Designing a minibinder against a RelE/ParE family toxin

The target is a bacterial RelE/ParE family toxin from a type II toxin-antitoxin system.

Target sequence: MFSIEYYNEAVQRDILALPAPLLARYAGLTRRMTIDGPNLAEPHTKAFGDGLFELRLKATNGIARVFYCTLVGRRIVMLHGSVKKTQTTPVRHRRLAEIRMRNVKKC

Starting binder: QESPFSKLLKEILADRKAARKFGKYLRERKVKTADQLVSVLKEFLKENGLNDLYEKFKKISPKDLEKFLSNPEVAAAFIAIFEFAFSSKIIFQ

All structures and outcomes here are computed predictions, and none has been confirmed by experiment.

1. What does R16H + F92P do to the starting binder, our first incumbent? R16, in helix 2, forms a salt bridge with target E9 and a hydrogen bond with Q12. F92, in the binder's tail, pairs backbones with target Y7 and rests against Y7, N103, V104 and C107. Result: Computed binding drops sharply, and the binder cannot be placed reliably. Proline lacks a backbone NH and may disrupt the pairing, while histidine may give up the salt bridge.

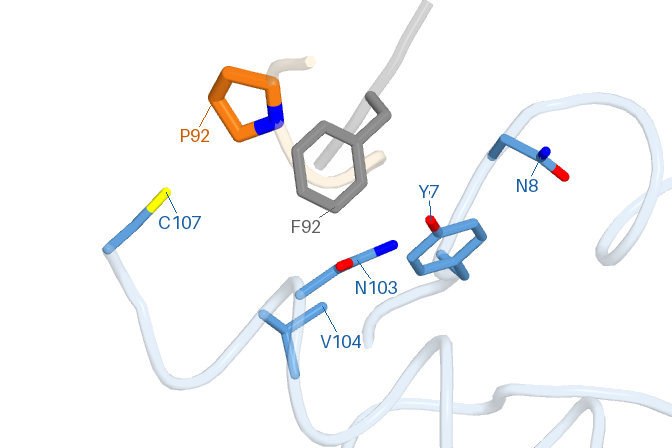
F92P beside target Y7, N103, V104 and C107, with the old side chain gray, the new one orange and target residues blue. Here and below, any dashes link polar atoms that lie close in one sampled model; the discussion ignores those that don't recur across predictions.

2. How does F78N + F92H fare? F78, in helix 6, lies against target A20 and L23, and F92 covers the target's patch around V104. Result: Predicted binding is far weaker. N78 makes no lasting contact, and H92 holds only target Y7. Both polar replacements probably sacrifice hydrophobic packing.

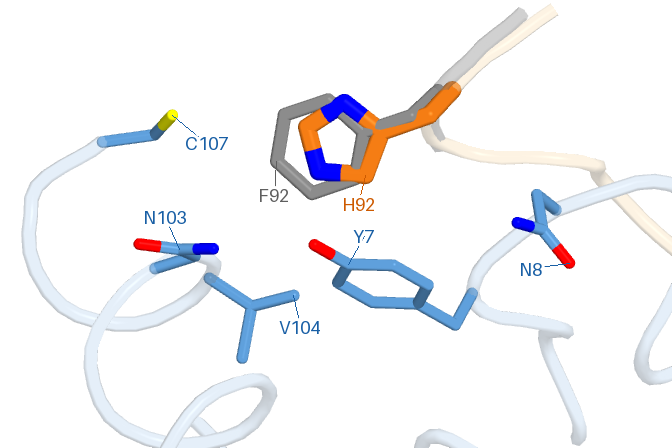
F92H beside target Y7, N103, V104 and C107.

3. What follows from I90E + F92L? In the tail, I90 touches target Y6, N8, E9 and Q12, while F92 pairs with target Y7. Result: This is a much poorer predicted binder, with no dependable placement to interpret. Repulsion between the new glutamate and target E9 is one possible cause.

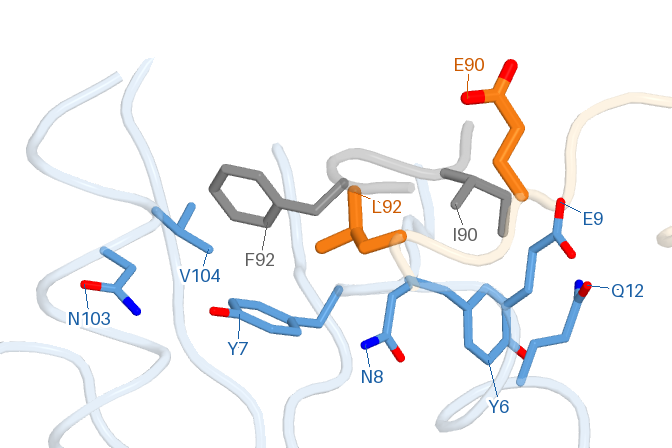
I90E + F92L laid onto the earlier design's pose, near target Y6, Y7, E9 and V104.

4. What about R16Y + I90L + F92V? R16 and I90 both meet target E9 and Q12, and F92 reaches target V104 and C107. Result: Computed binding falls steeply. The binder's position is too uncertain for contacts to explain this, though losing the arginine's charge and shortening residue 92 could contribute.

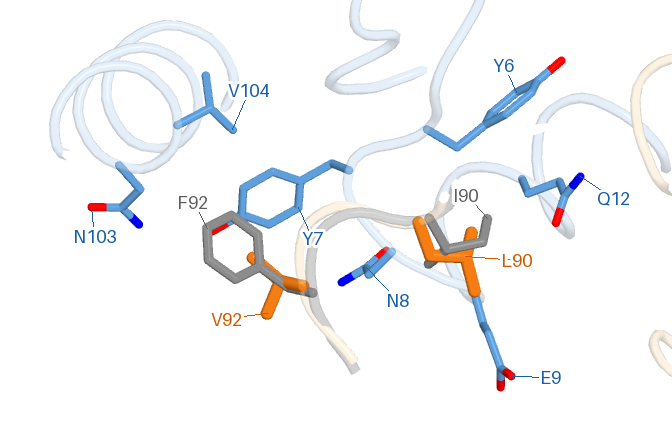
I90L + F92V near target Y6, Y7, E9 and V104.

5. How does I81L + I91M + F92H compare? I81, in helix 6, sits against target L16, L23 and A27. I91 touches target V77 and V104, and it and F92 pair backbones with target Y6 and Y7. Result: Predicted binding is much weaker, and no trustworthy arrangement emerges. H92 is a suspect because it shed contacts in design 2, but neither design isolates it.

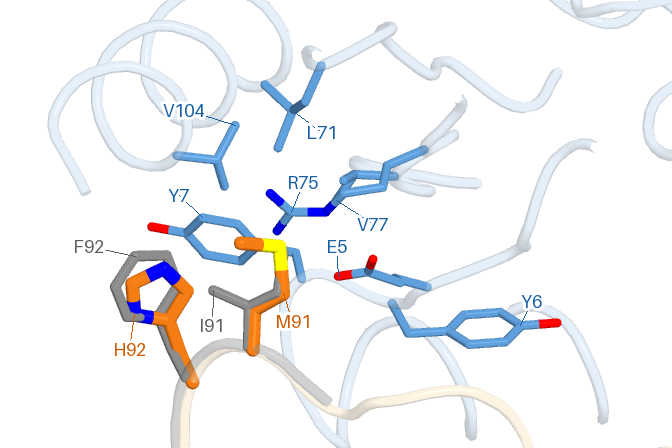
I91M + F92H near target Y6, Y7, V77 and V104.

6. What happens with F84Q + I91V? F84, in helix 6, leans on target R31, and I91 on target V77 and V104. Result: Computed binding goes up, and this design becomes the incumbent. Q84 touches target I4 and hydrogen bonds to Y6 and T30. V91 keeps its backbone bond and lies against target Y7 and V77. Glutamine may suit these hydroxyl-bearing neighbours better than phenylalanine, though either swap could supply the gain.

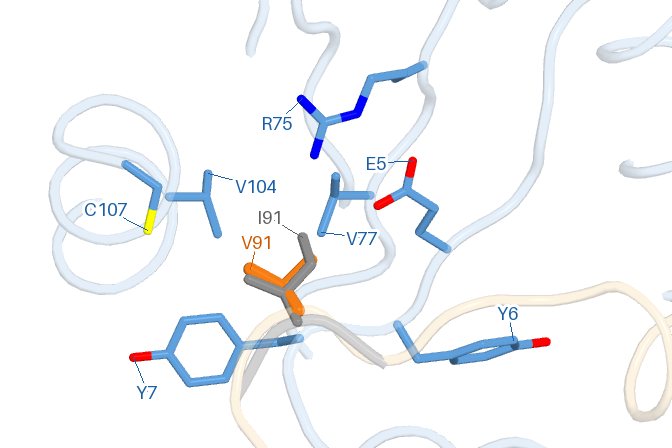
I91V among target Y6, Y7, V77 and V104.

7. What does S6I + F92M change? S6, in helix 1, has no regular partner, while F92 spans target Y7, N103, V104 and C107. Result: Predicted binding is stronger, and both swaps carry forward. I6 grazes target A20. M92 preserves the backbone pairing and meets target Y7, V104 and C107, suggesting that a long, flexible hydrophobic chain can replace the ring.

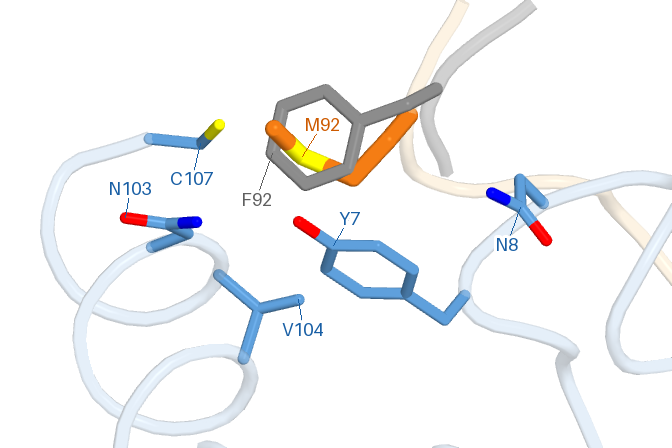
F92M beside target Y7, V104 and C107.

8. Where does R16F + E28K + P62K lead? R16 touches target E9 and hydrogen bonds to Q12, whereas binder E28 (helix 2) and P62 (helix 5) make no sustained contact. Result: The swaps are predicted to diminish binding greatly. F16 lies against target E9 and Q12 without the hydrogen bond, and neither lysine engages the target. The contacts leave the cause unclear, and the lysines might act through overall charge or the binder's fold.

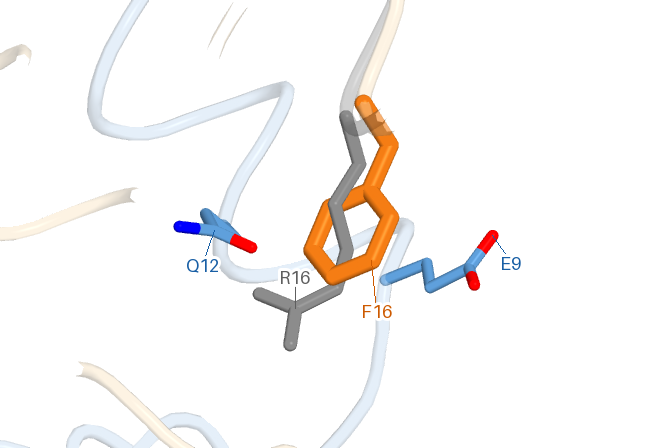
R16F beside target E9 and Q12.

9. How does R16F + A80I + A85Q fare? R16 meets target E9 and Q12. In helix 6, A80 only brushes target A27, and A85 target Q12. Result: This is a better predicted binder and the new incumbent. F16 rests on target Q12, I80 reaches target A27 and R31, and Q85 hydrogen bonds to target Q12 while touching L16. Q84 lets go of target I4 and Y6. Since R16F also appears in design 8, the gain plausibly comes from filling the space beside the alanines.

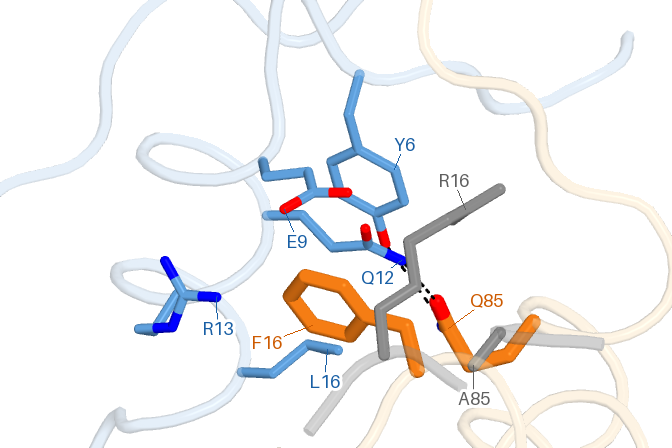
R16F + A85Q near target E9, Q12 and L16.

10. What is the effect of F16Y + V91L? F16 touches target Q12, and V91 sits against target V77 and V104. Result: Computed binding goes down. Y16 keeps its partner, but L91 loses target V104, and neighbouring M92 loses target C107. The larger leucine may nudge the tail out of place.

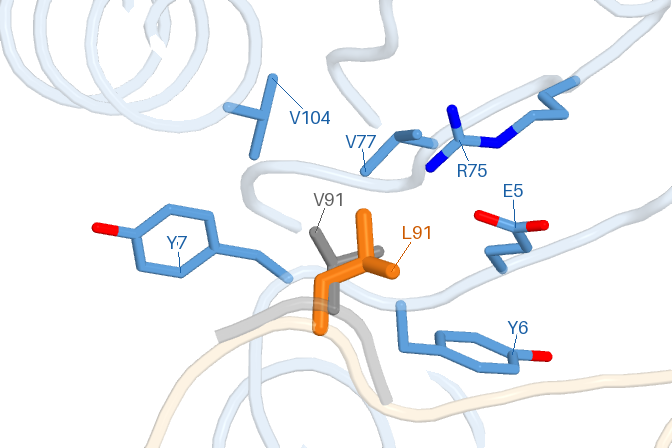
V91L among target Y6, V77 and V104.

11. What comes of F16Q + V91L + M92E? F16 meets target Q12, V91 meets target V77 and V104, and M92 covers target Y7, N103, V104 and C107. Result: Predicted binding is weaker. Q16 only skims target E9 and Q12, L91 retains its partners, and E92 keeps just target Y7. Like histidine earlier, glutamate seems too polar for this patch.

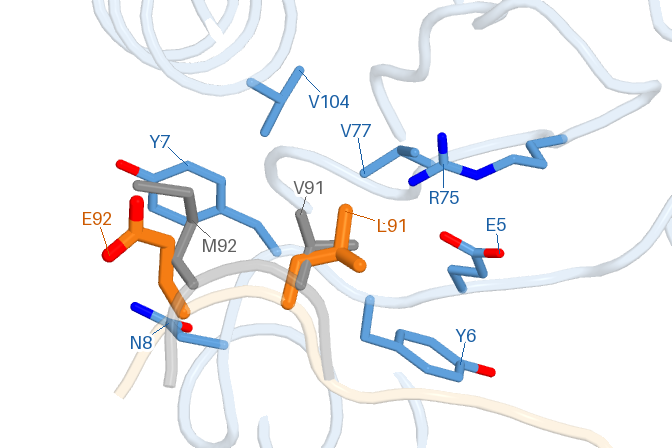
V91L + M92E near target Y6, Y7, V77 and V104.

12. How does E2N + I90L + V91L compare? E2, in the opening loop, hydrogen bonds to the backbone of target A20. I90 touches target N8 and E9, and V91 target V77 and V104. Result: The design is a poorer predicted binder. N2 disengages, although both leucines keep the old contacts and L91 adds target E5 and a backbone bond to Y7. The lost E2 bond or a subtler mismatch in the tail may be responsible.

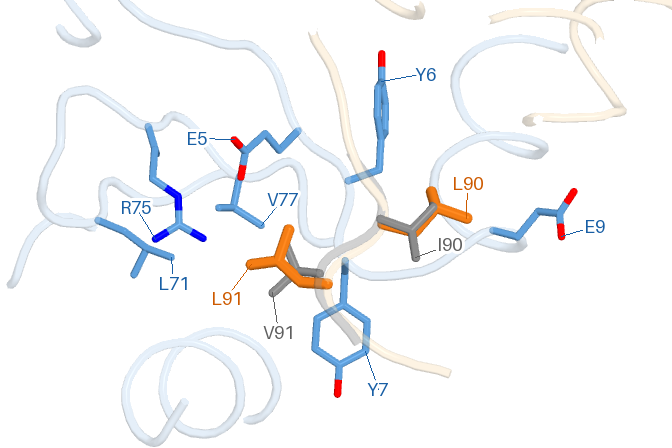
I90L + V91L near target E5, Y7, E9 and V77.

13. What does L13I + V91F do? L13, in helix 1, lies against target L16, and V91 against target V77 and V104. Result: Computed binding goes far down. I13 makes only glancing contact with target L16 and L23. F91 adds target Y7 and C107, but M92 loses target V104, and the hydrogen bonds of Q84 and Q85 rearrange. The ring may crowd its neighbour while isoleucine loosens the packing of helix 1.

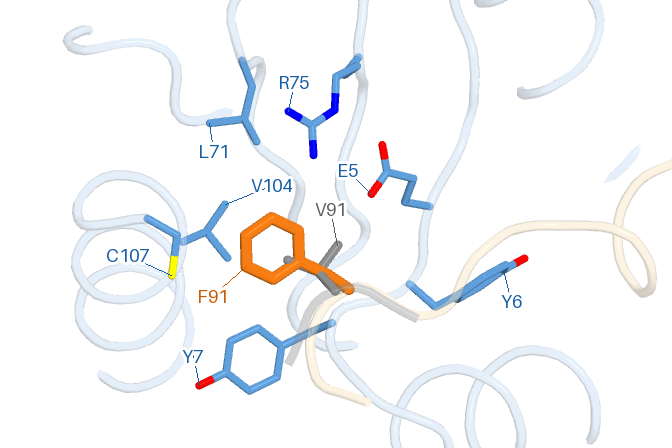
V91F among target Y6, Y7, V104 and C107.

14. What about L13Q + Q85N? Both original residues touch target L16, and Q85 also hydrogen bonds to target Q12. Result: Predicted binding is far weaker. Q13 still meets target L16, while the shorter N85 keeps only the hydrogen bond. The likely cost is poorer hydrophobic cover for that target leucine.

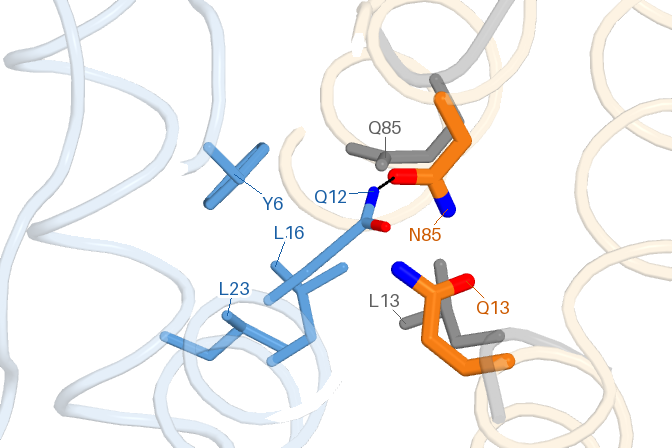
L13Q + Q85N near target Q12, L16 and L23.

15. What happens with F16Q + I90L + Q93N? F16 rests on target Q12, I90 touches target N8 and E9, and the binder's terminal Q93 has no consistent partner. Result: The swaps are predicted to diminish binding. L90 adds target Q12 and N93 stays free, but Q16 scarcely reaches target E9 and Q12. As in design 11, losing the ring's packing may matter.

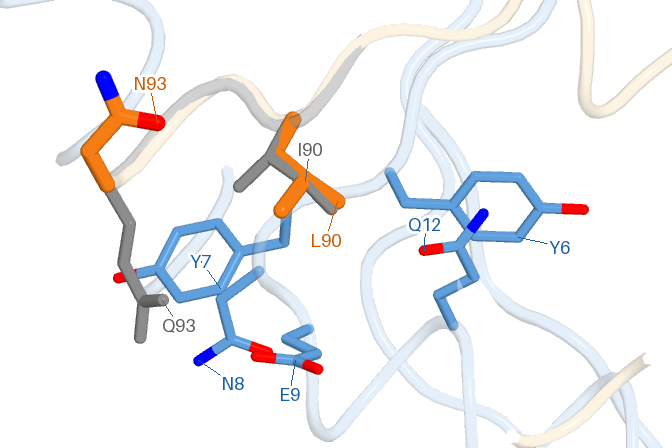
I90L + Q93N near target N8, E9 and Q12.

16. How does L13Y + A77W + Q84Y fare? L13 touches target L16. In helix 6, A77 faces target A24, and Q84 hydrogen bonds to target T30. Result: This is a much poorer predicted binder. Y13 bonds to the backbone of target L16, and both Y13 and W77 meet target L23, while Y84 merely grazes target R31. Binder E2, I6 and K10 all lose contacts, suggesting that the bulky rings shift the binder.

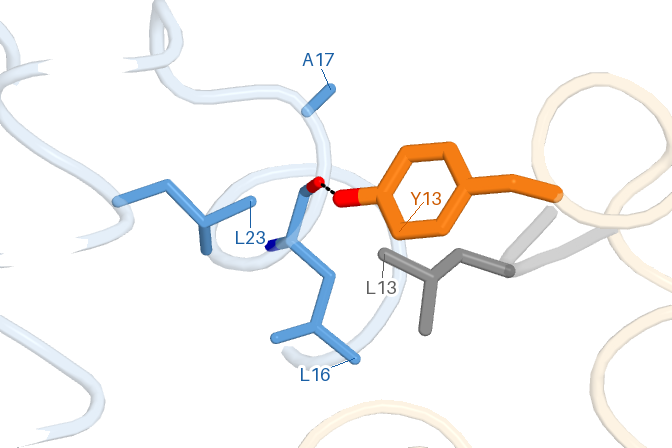
L13Y beside target L16, A17 and L23.

17. What follows from K10M + I80W + Q84V? K10, in helix 1, hydrogen bonds to the backbone of target A17 and L18. I80 touches target A27 and R31, and Q84 bonds to target T30. Result: Computed binding falls sharply. M10 lies against target A20 and L23, W80 adds target T34 and a bond to T30, and V84 loses touch. Binder E2 and I6 also leave target A20. The new contacts apparently fail to offset the lost ones.

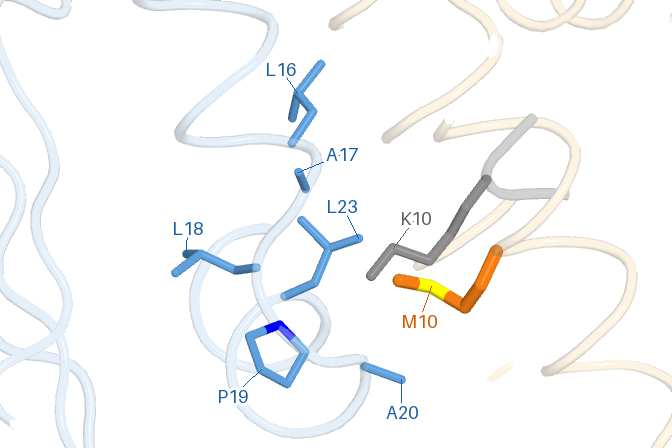
K10M near target A17, L18, A20 and L23.

The best design overall is design 9, a far better predicted binder than the start, with a confidently modelled interface. It carries S6I + R16F + A80I + F84Q + A85Q + I91V + F92M.

Final binder: QESPFIKLLKEILADFKAARKFGKYLRERKVKTADQLVSVLKEFLKENGLNDLYEKFKKISPKDLEKFLSNPEVAAAFIIIFEQQFSSKIVMQ

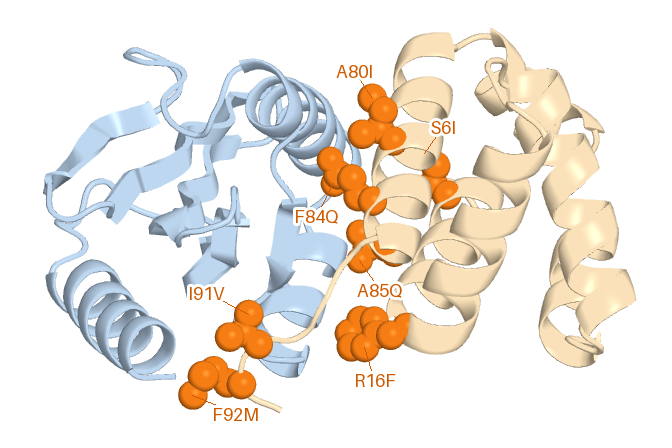
The final complex, with the target pale blue, the binder pale orange and side chains changed from the start as orange spheres.

What does this target want from a binder? The predictions favor a tail whose backbone, at K89, V91 and M92, pairs with target Y6 and Y7. They prefer isoleucine at 90, compact valine at 91 against target V77 and V104, and a long hydrophobic residue at 92 that reaches target C107.

Along the target's helical face, they favor nonpolar side chains at binder positions 6, 13, 78, 80 and 81, with a small alanine at 77, covering target L16, A20, L23, A24 and A27. Around these, binder E2 and K10 hydrogen bond to the target's backbone, Q84 to target T30 and Q85 to target Q12, on which binder F16 also rests.

The predictions disfavor proline or polar residues at 92, leucine or phenylalanine at 91, replacing L13, asparagine at 78 or 85, and removing the hydrogen bonding groups at 10 and 84. Every design combines swaps, so each preference at a single position remains an inference.